# Fitting a minibinder to a charged site on a helix-turn-helix protein

A site that mixes arginines and a glutamate with small nonpolar patches poses an awkward chemical problem: a binder must cover the hydrocarbon while giving nearby charges a partner or access to water. Here the site belonged to a helix-turn-helix protein from Williamsia limnetica, and the binder was a 71-residue miniprotein.

Target sequence: MRGFDREALTAARERKQWSPARLAREAQIGLSTIRSWEAGTRAPEPDNLAKVAGVLGVSMDALISPRPGGPTLADRRILVGLTQPQLGLRTGLSTTSIGALERAEIRLTEERARRIAEALQLTVAEVNDAYRAARQRADDVP

Starting binder: MPSLEYILKNPKKFSTEELIAVLRNGEPLADDAFNTIAEELYARKDLSPEMRAKVRRAAREAFEKMERAAQ

Modelled complex:
Amino acid sequence: MRGFDREALTAARERKQWSPARLAREAQIGLSTIRSWEAGTRAPEPDNLAKVAGVLGVSMDALISPRPGGPTLADRRILVGLTQPQLGLRTGLSTTSIGALERAEIRLTEERARRIAEALQLTVAEVNDAYRAARQRADDVP
Amino acid sequence: MPSLEYILKNPKKFSTEELIAVLRNGEPLADDAFNTIAEELYARKDLSPEMRAKVRRAAREAFEKMERAAQ
Repeated sequence: MRGFDREALTAARERKQWSPARLAREAQIGLSTIRSWEAGTRAPEPDNLAKVAGVLGVSMDALISPRPGGPTLADRRILVGLTQPQLGLRTGLSTTSIGALERAEIRLTEERARRIAEALQLTVAEVNDAYRAARQRADDVP
Repeated sequence: MPSLEYILKNPKKFSTEELIAVLRNGEPLADDAFNTIAEELYARKDLSPEMRAKVRRAAREAFEKMERAAQ
């Protein structure tokens, strides 16, 4: 995932005075997985990171670097702790459609904006702004 | 050539090149029509890198044409 801050994860764990093994047990995540995240050799899926944030008592935005220019739809989904297929299930959209919307490669219709807003607990305006943020980034690519 | 309505109801029946032609030719597509064709093309897994680039270019061009028409 984009924006995962492995050093913030380590710092949050160390503030609780927990070993990686204890974090793994509390979150019901494999120890090798926790170690790979902190080493930077693998990035977590959003749902697994949400479990870890929960047991550490931190919000997801403490473990994810903010995007300059405001969050995209992908950022909003990640902060809620959902994978693309999981958002697809909540919205009735395919994983392909979710990916294309997050890249602003298809049009965001009003109906789809409402479904996404409900799934992410956002307003339709916030969903539209997040879509436009990705649209603006695509326009800036030379 | 089949009508746009038939293509939109049966996008899987058409080759990648045929769907690219729908994106590139004619008047700007309505949002749902564009999404139907683009989503089918993006879901096709066995495209060569060259064909994937062609799909993305055609979709981008169609999207931009739709935006210009909406202004």

All structures were computed, as was every verdict on whether binding rose, fell or held steady; nothing was measured.

The site centered on a target loop carrying E105, I106 and R107, flanked by helices bearing S97, A100, R103, R112 and R135. The binder faced it with helix 3 (D31, F34, N35, E39, Y42) and helix 4 (R56, F63, M66, E67). Each design was made from, and compared with, the best design so far.

## Design 1: D31->N

D31->N, in binder helix 3, gave a predicted loss. The aspartate had rested against target R107 and formed a salt bridge with it. Asparagine, similar in shape but neutral, kept the contact and offered a hydrogen bond instead, apparently a poorer substitute. D31 stayed.

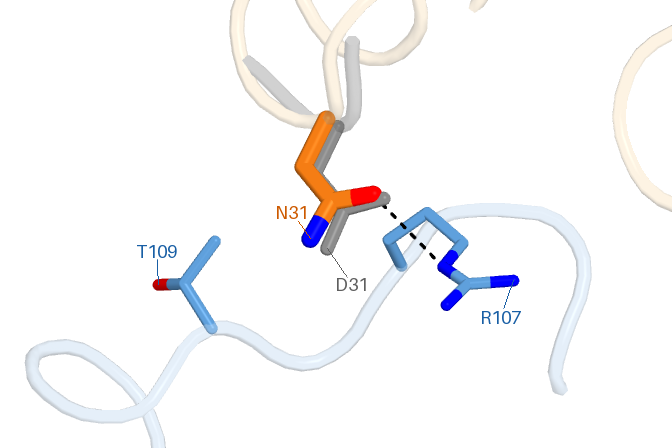
Binder D31->N beside target R107 and T109, with the old side chain gray, the new one orange and target residues blue. These views use one predicted model apiece and draw its polar contacts as dashes; only those that persist from model to model count as bonds in the text.

## Design 2: F63->V

With F63->V in helix 4, predicted binding was essentially unchanged. The phenyl ring had lain across target E105, I106, R107 and R135, whereas valine reached only R107. That broad coverage seemed to be worth less than it looked, but with no gain, F63 was retained.

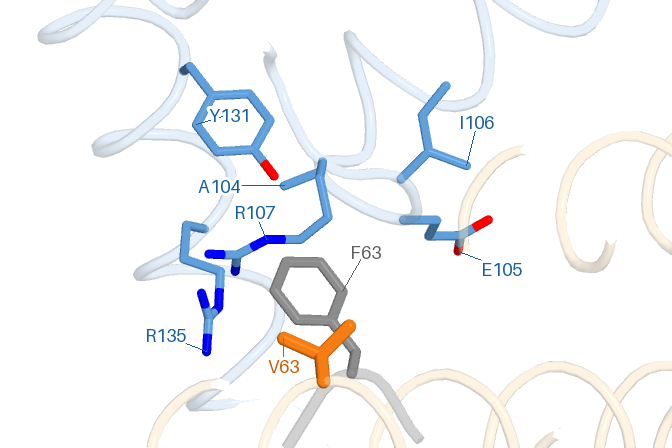
Binder F63->V with target A104 through R107, Y131 and R135.

## Design 3: D31->W

D31->W left predicted binding about the same and was not kept. Tryptophan gave up the salt bridge but still lay against target R107. Binder F34 and M66 lost touch with that arginine, while binder A43 met target T96. An indole can interact favorably with arginine, which may have compensated in a way asparagine could not.

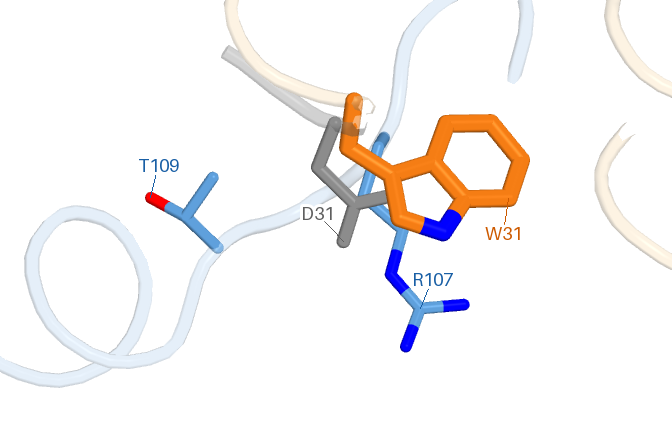
Binder D31->W near target R107 and T109.

## Design 4: F34->W + E39->D

F34->W + E39->D, both in helix 3, brought a large predicted loss, and the binder could not be placed reliably. F34 had covered target I106 and R107. E39 had leaned on target I106, hydrogen-bonded to S97 and paired with R112. The larger ring may have crowded the loop, or the shorter acid may have fallen short of its partners; the pair could not be disentangled.

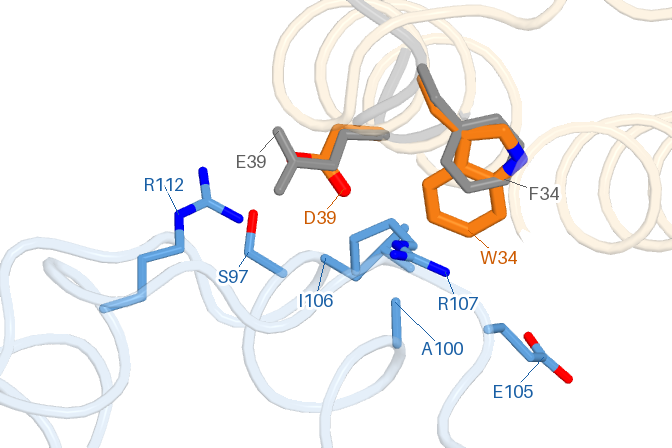
Binder F34->W + E39->D, overlaid on the earlier design's pose, with target S97, A100, E105 through R107 and R112.

## Design 5: E67->D

Predicted binding was improved by E67->D in helix 4. Glutamate had formed a salt bridge with target R135 alone; aspartate kept it and also engaged R107. The backbone of binder F63 gained a hydrogen bond to R107 as well. The shorter side chain probably held its charge where both arginines could share it. This became the best design so far, and D67 was carried forward.

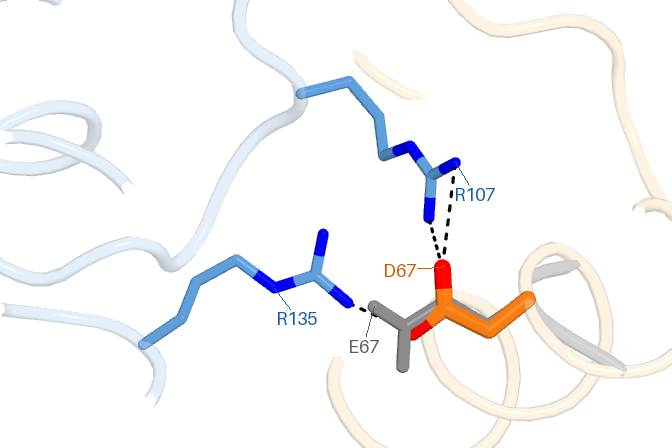
Binder E67->D with target R107 and R135.

## Design 6: D31->Q + F63->K

For D31->Q + F63->K the predicted loss was large, with no trustworthy model of the complex. Glutamine removed the charge facing target R107, and lysine put a cation where the ring had touched R107 and R135. Repulsion was plausible, but neither mutation was tested alone.

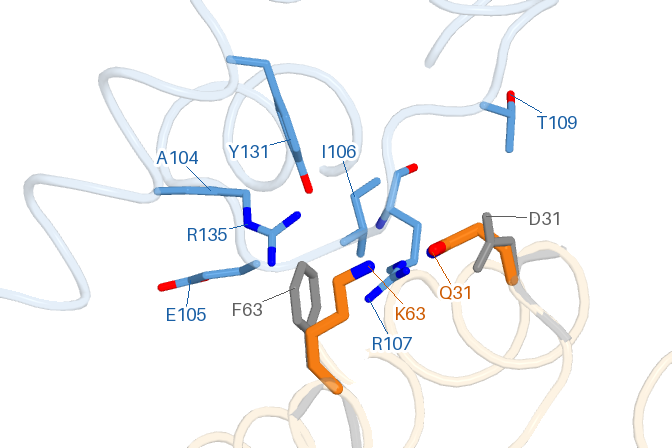
Binder D31->Q + F63->K, superimposed on the earlier design's pose, with target A104 through R107, T109, Y131 and R135.

## Design 7: D32->T

D32->T made no appreciable difference to predicted binding. Both side chains only grazed target T109, although binder N35 picked up a contact with target I106. This helix 3 position appeared too peripheral for its charge to matter, and D32 remained.

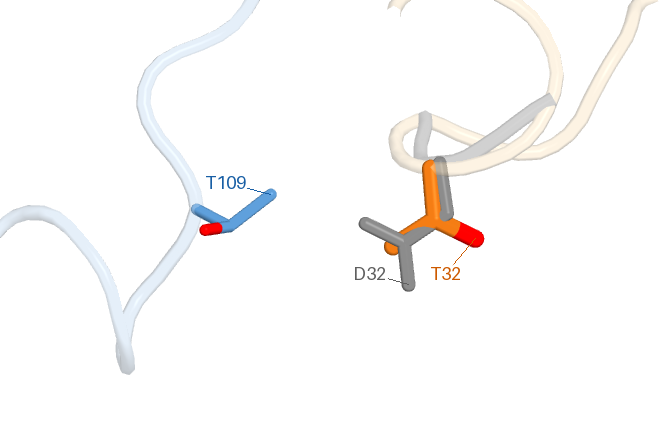
Binder D32->T next to target T109.

## Design 8: E39->Q

E39->Q sharply reduced predicted binding. Glutamine still touched target I106, but the hydrogen bond to S97 disappeared and the salt bridge with R112 became a neutral hydrogen bond. Since the two side chains are nearly the same size, the result pointed to the carboxylate itself, which can accept a hydrogen bond from serine while balancing arginine's charge.

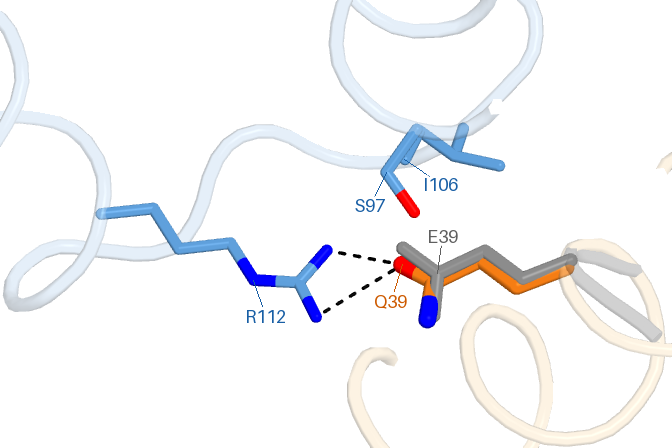
Binder E39->Q with target S97, I106 and R112.

## Design 9: N35->L + F63->I

The combination N35->L + F63->I produced a predicted loss. In helix 3, N35 had lain along target R107 and hydrogen-bonded to its backbone; leucine, lacking a polar tip, met I106 instead. Isoleucine at 63 kept contact with the target loop but lost R135 and the backbone hydrogen bond to R107.

The surrounding interface shifted too. Binder D31 and F34 no longer rested on target R107, D31 gained a salt bridge with R112, and binder E39 left I106 and bonded to target S94. A looser hold on R107 could explain the loss, though neither mutation could be singled out.

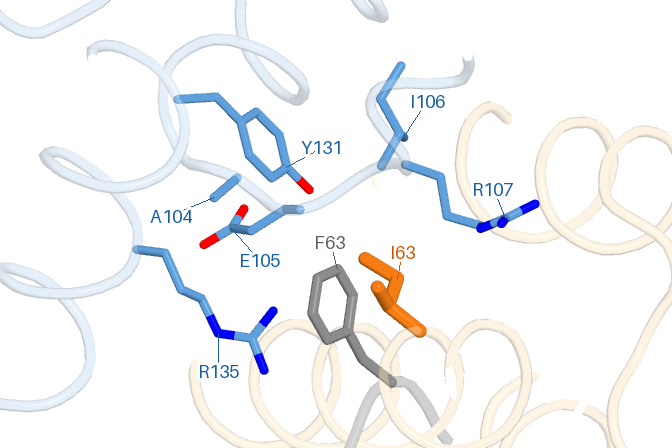
Binder F63->I with target A104 through R107, Y131 and R135.

## Design 10: Y42->H

Predicted binding was reduced by Y42->H in helix 3. Tyrosine had spanned target A100, E105 and I106 and hydrogen-bonded to the E105 backbone. Histidine only rested against E105. The smaller, more polar ring probably left nonpolar surface uncovered with nothing to make up for it.

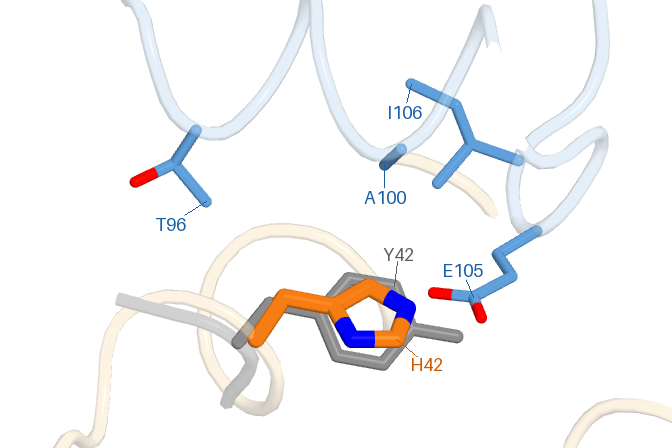
Binder Y42->H with target T96, A100, E105 and I106.

## Design 11: D32->Y + D67->E

D32->Y + D67->E resulted in a predicted loss. Tyrosine found no lasting partner where D32 had brushed target T109. Glutamate at 67 kept target R135 but let go of R107, and the bond from the binder's F63 backbone to R107 vanished. This reversed the contacts gained in design 5, making position 67 the likelier cause, although a cost from tyrosine was not excluded.

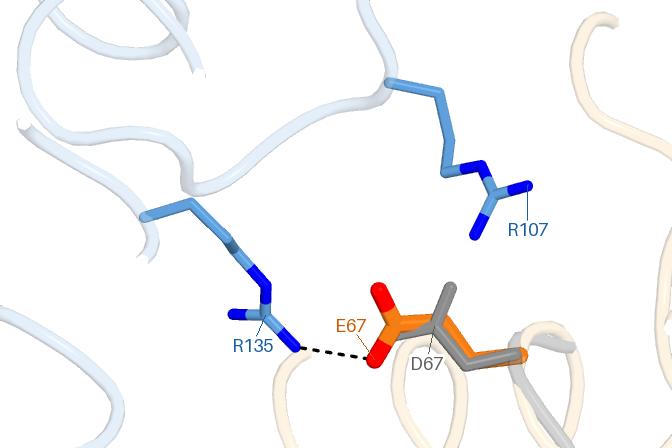
Binder D67->E with target R107 and R135.

## Design 12: E39->Y

A large predicted loss followed E39->Y, and no dependable binding arrangement emerged. A bulky neutral ring had replaced the acid that linked target S97 and R112. As with glutamine, the missing charge was a likely cause, perhaps compounded here by crowding near target I106.

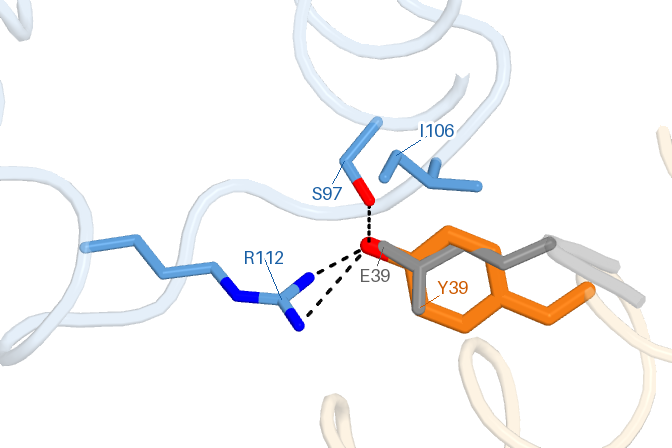
Binder E39->Y with target S97, I106 and R112.

## Design 13: A38->V + Y42->L

A38->V + Y42->L, a turn apart on helix 3, gave a predicted gain. Alanine had scarcely reached target I106, while valine sat against it. Leucine kept contact with target E105 but gave up tyrosine's backbone hydrogen bond and its reach to A100 and I106.

Valine may have taken over the covering of I106, which would help explain why histidine fared worse with similarly sparse contacts. Neither mutation was isolated, however. Both joined D67 in the best design so far.

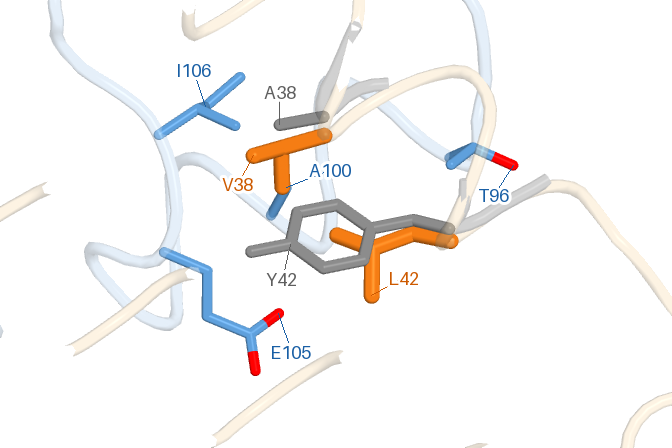
Binder A38->V + Y42->L with target T96, A100, E105 and I106.

## Design 14: L42->R

With L42->R, predicted binding was reduced. Where leucine had simply touched target E105, arginine formed a salt bridge with it, but also came close to the positive R103. Meanwhile binder R56, in helix 4, lost its own bridge to E105 and its proximity to R103. The new arginine seemed merely to take over an existing role while sacrificing leucine's nonpolar contact, so L42 stayed.

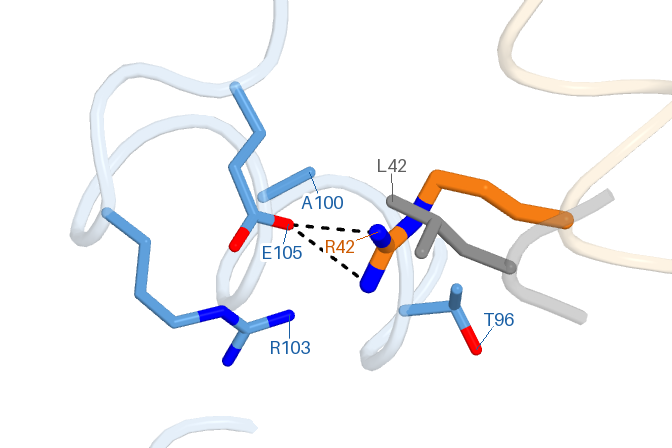
Binder L42->R with target T96, A100, R103 and E105.

## Design 15: F63->S

Predicted binding held roughly steady with F63->S. Serine lost the ring's contacts with target E105, I106, R107 and R135, but kept the backbone hydrogen bond to R107 and added side-chain hydrogen bonds to R107 and R135. Polar contacts may have offset the lost surface, or, as valine had suggested, the ring contributed little. F63 remained.

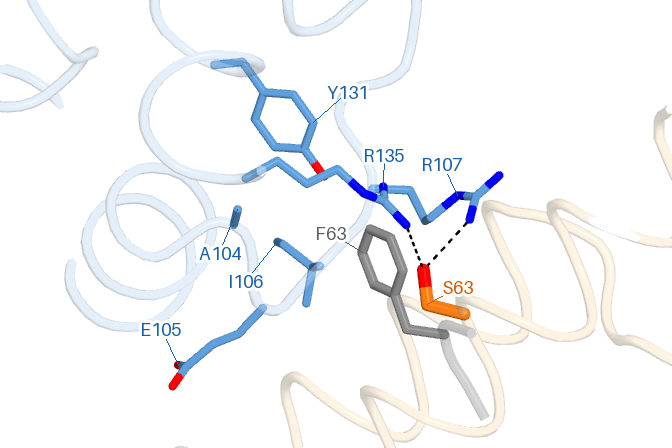
Binder F63->S with target A104 through R107, Y131 and R135.

## Design 16: E39->R + D67->Q

E39->R + D67->Q caused a large predicted loss and left the binder's position uncertain. Arginine put a positive charge where E39 had paired with target R112, and glutamine removed the acid shared by target R107 and R135. The other substitutions at 39 suggested that this position alone could account for the result, but the individual costs were unknown.

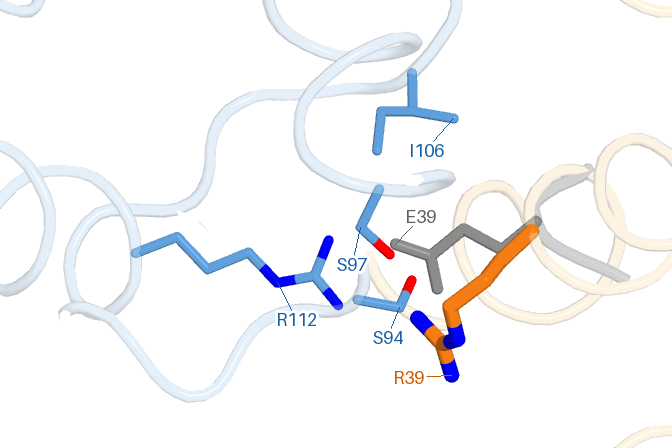
Binder E39->R, overlaid on the earlier design's pose, with target S94, S97, I106 and R112.

## The final design

Design 13 was the best overall. It carried A38->V + Y42->L + E67->D, had a confidently modelled interface, and was predicted to bind better than the starting design.

Final binder: MPSLEYILKNPKKFSTEELIAVLRNGEPLADDAFNTIVEELLARKDLSPEMRAKVRRAAREAFEKMDRAAQ

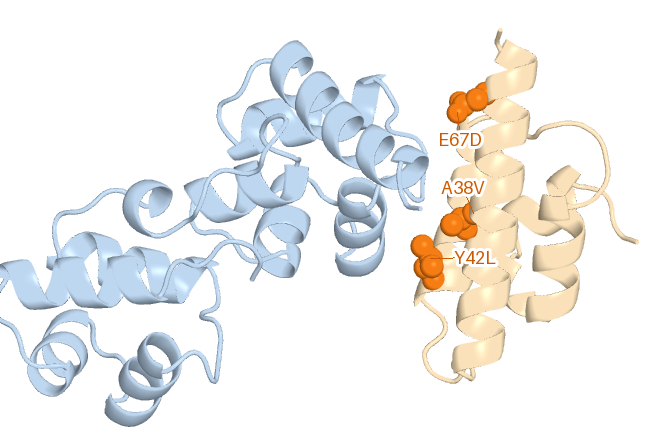
The final complex, with the target pale blue, the binder pale orange and side chains that differ from the start as orange spheres.

## What this target wants from a binder

The predictions favored well-placed acids facing the target's arginines. Binder E39, linking target S97 and R112, was the clearest requirement: every design that replaced it suffered a large predicted loss. At binder position 67, aspartate was preferred to glutamate, apparently because it reached both R107 and R135. At 31, aspartate or tryptophan suited target R107 better than asparagine.

Around target I106 and E105, the models favored binder V38 and L42 as an aliphatic pair. Binder F34 and the backbone-bonding N35 also held the loop and seemed worth keeping, though each was changed only alongside another mutation. Binder position 63 tolerated phenylalanine, valine or serine, and 32 tolerated threonine.

The predictions argued against losing the charge at 39, lengthening the acid at 67, or placing histidine or arginine at 42. Every design that added a positive charge near the target's arginines fared worse, even the one in which that charge formed a salt bridge.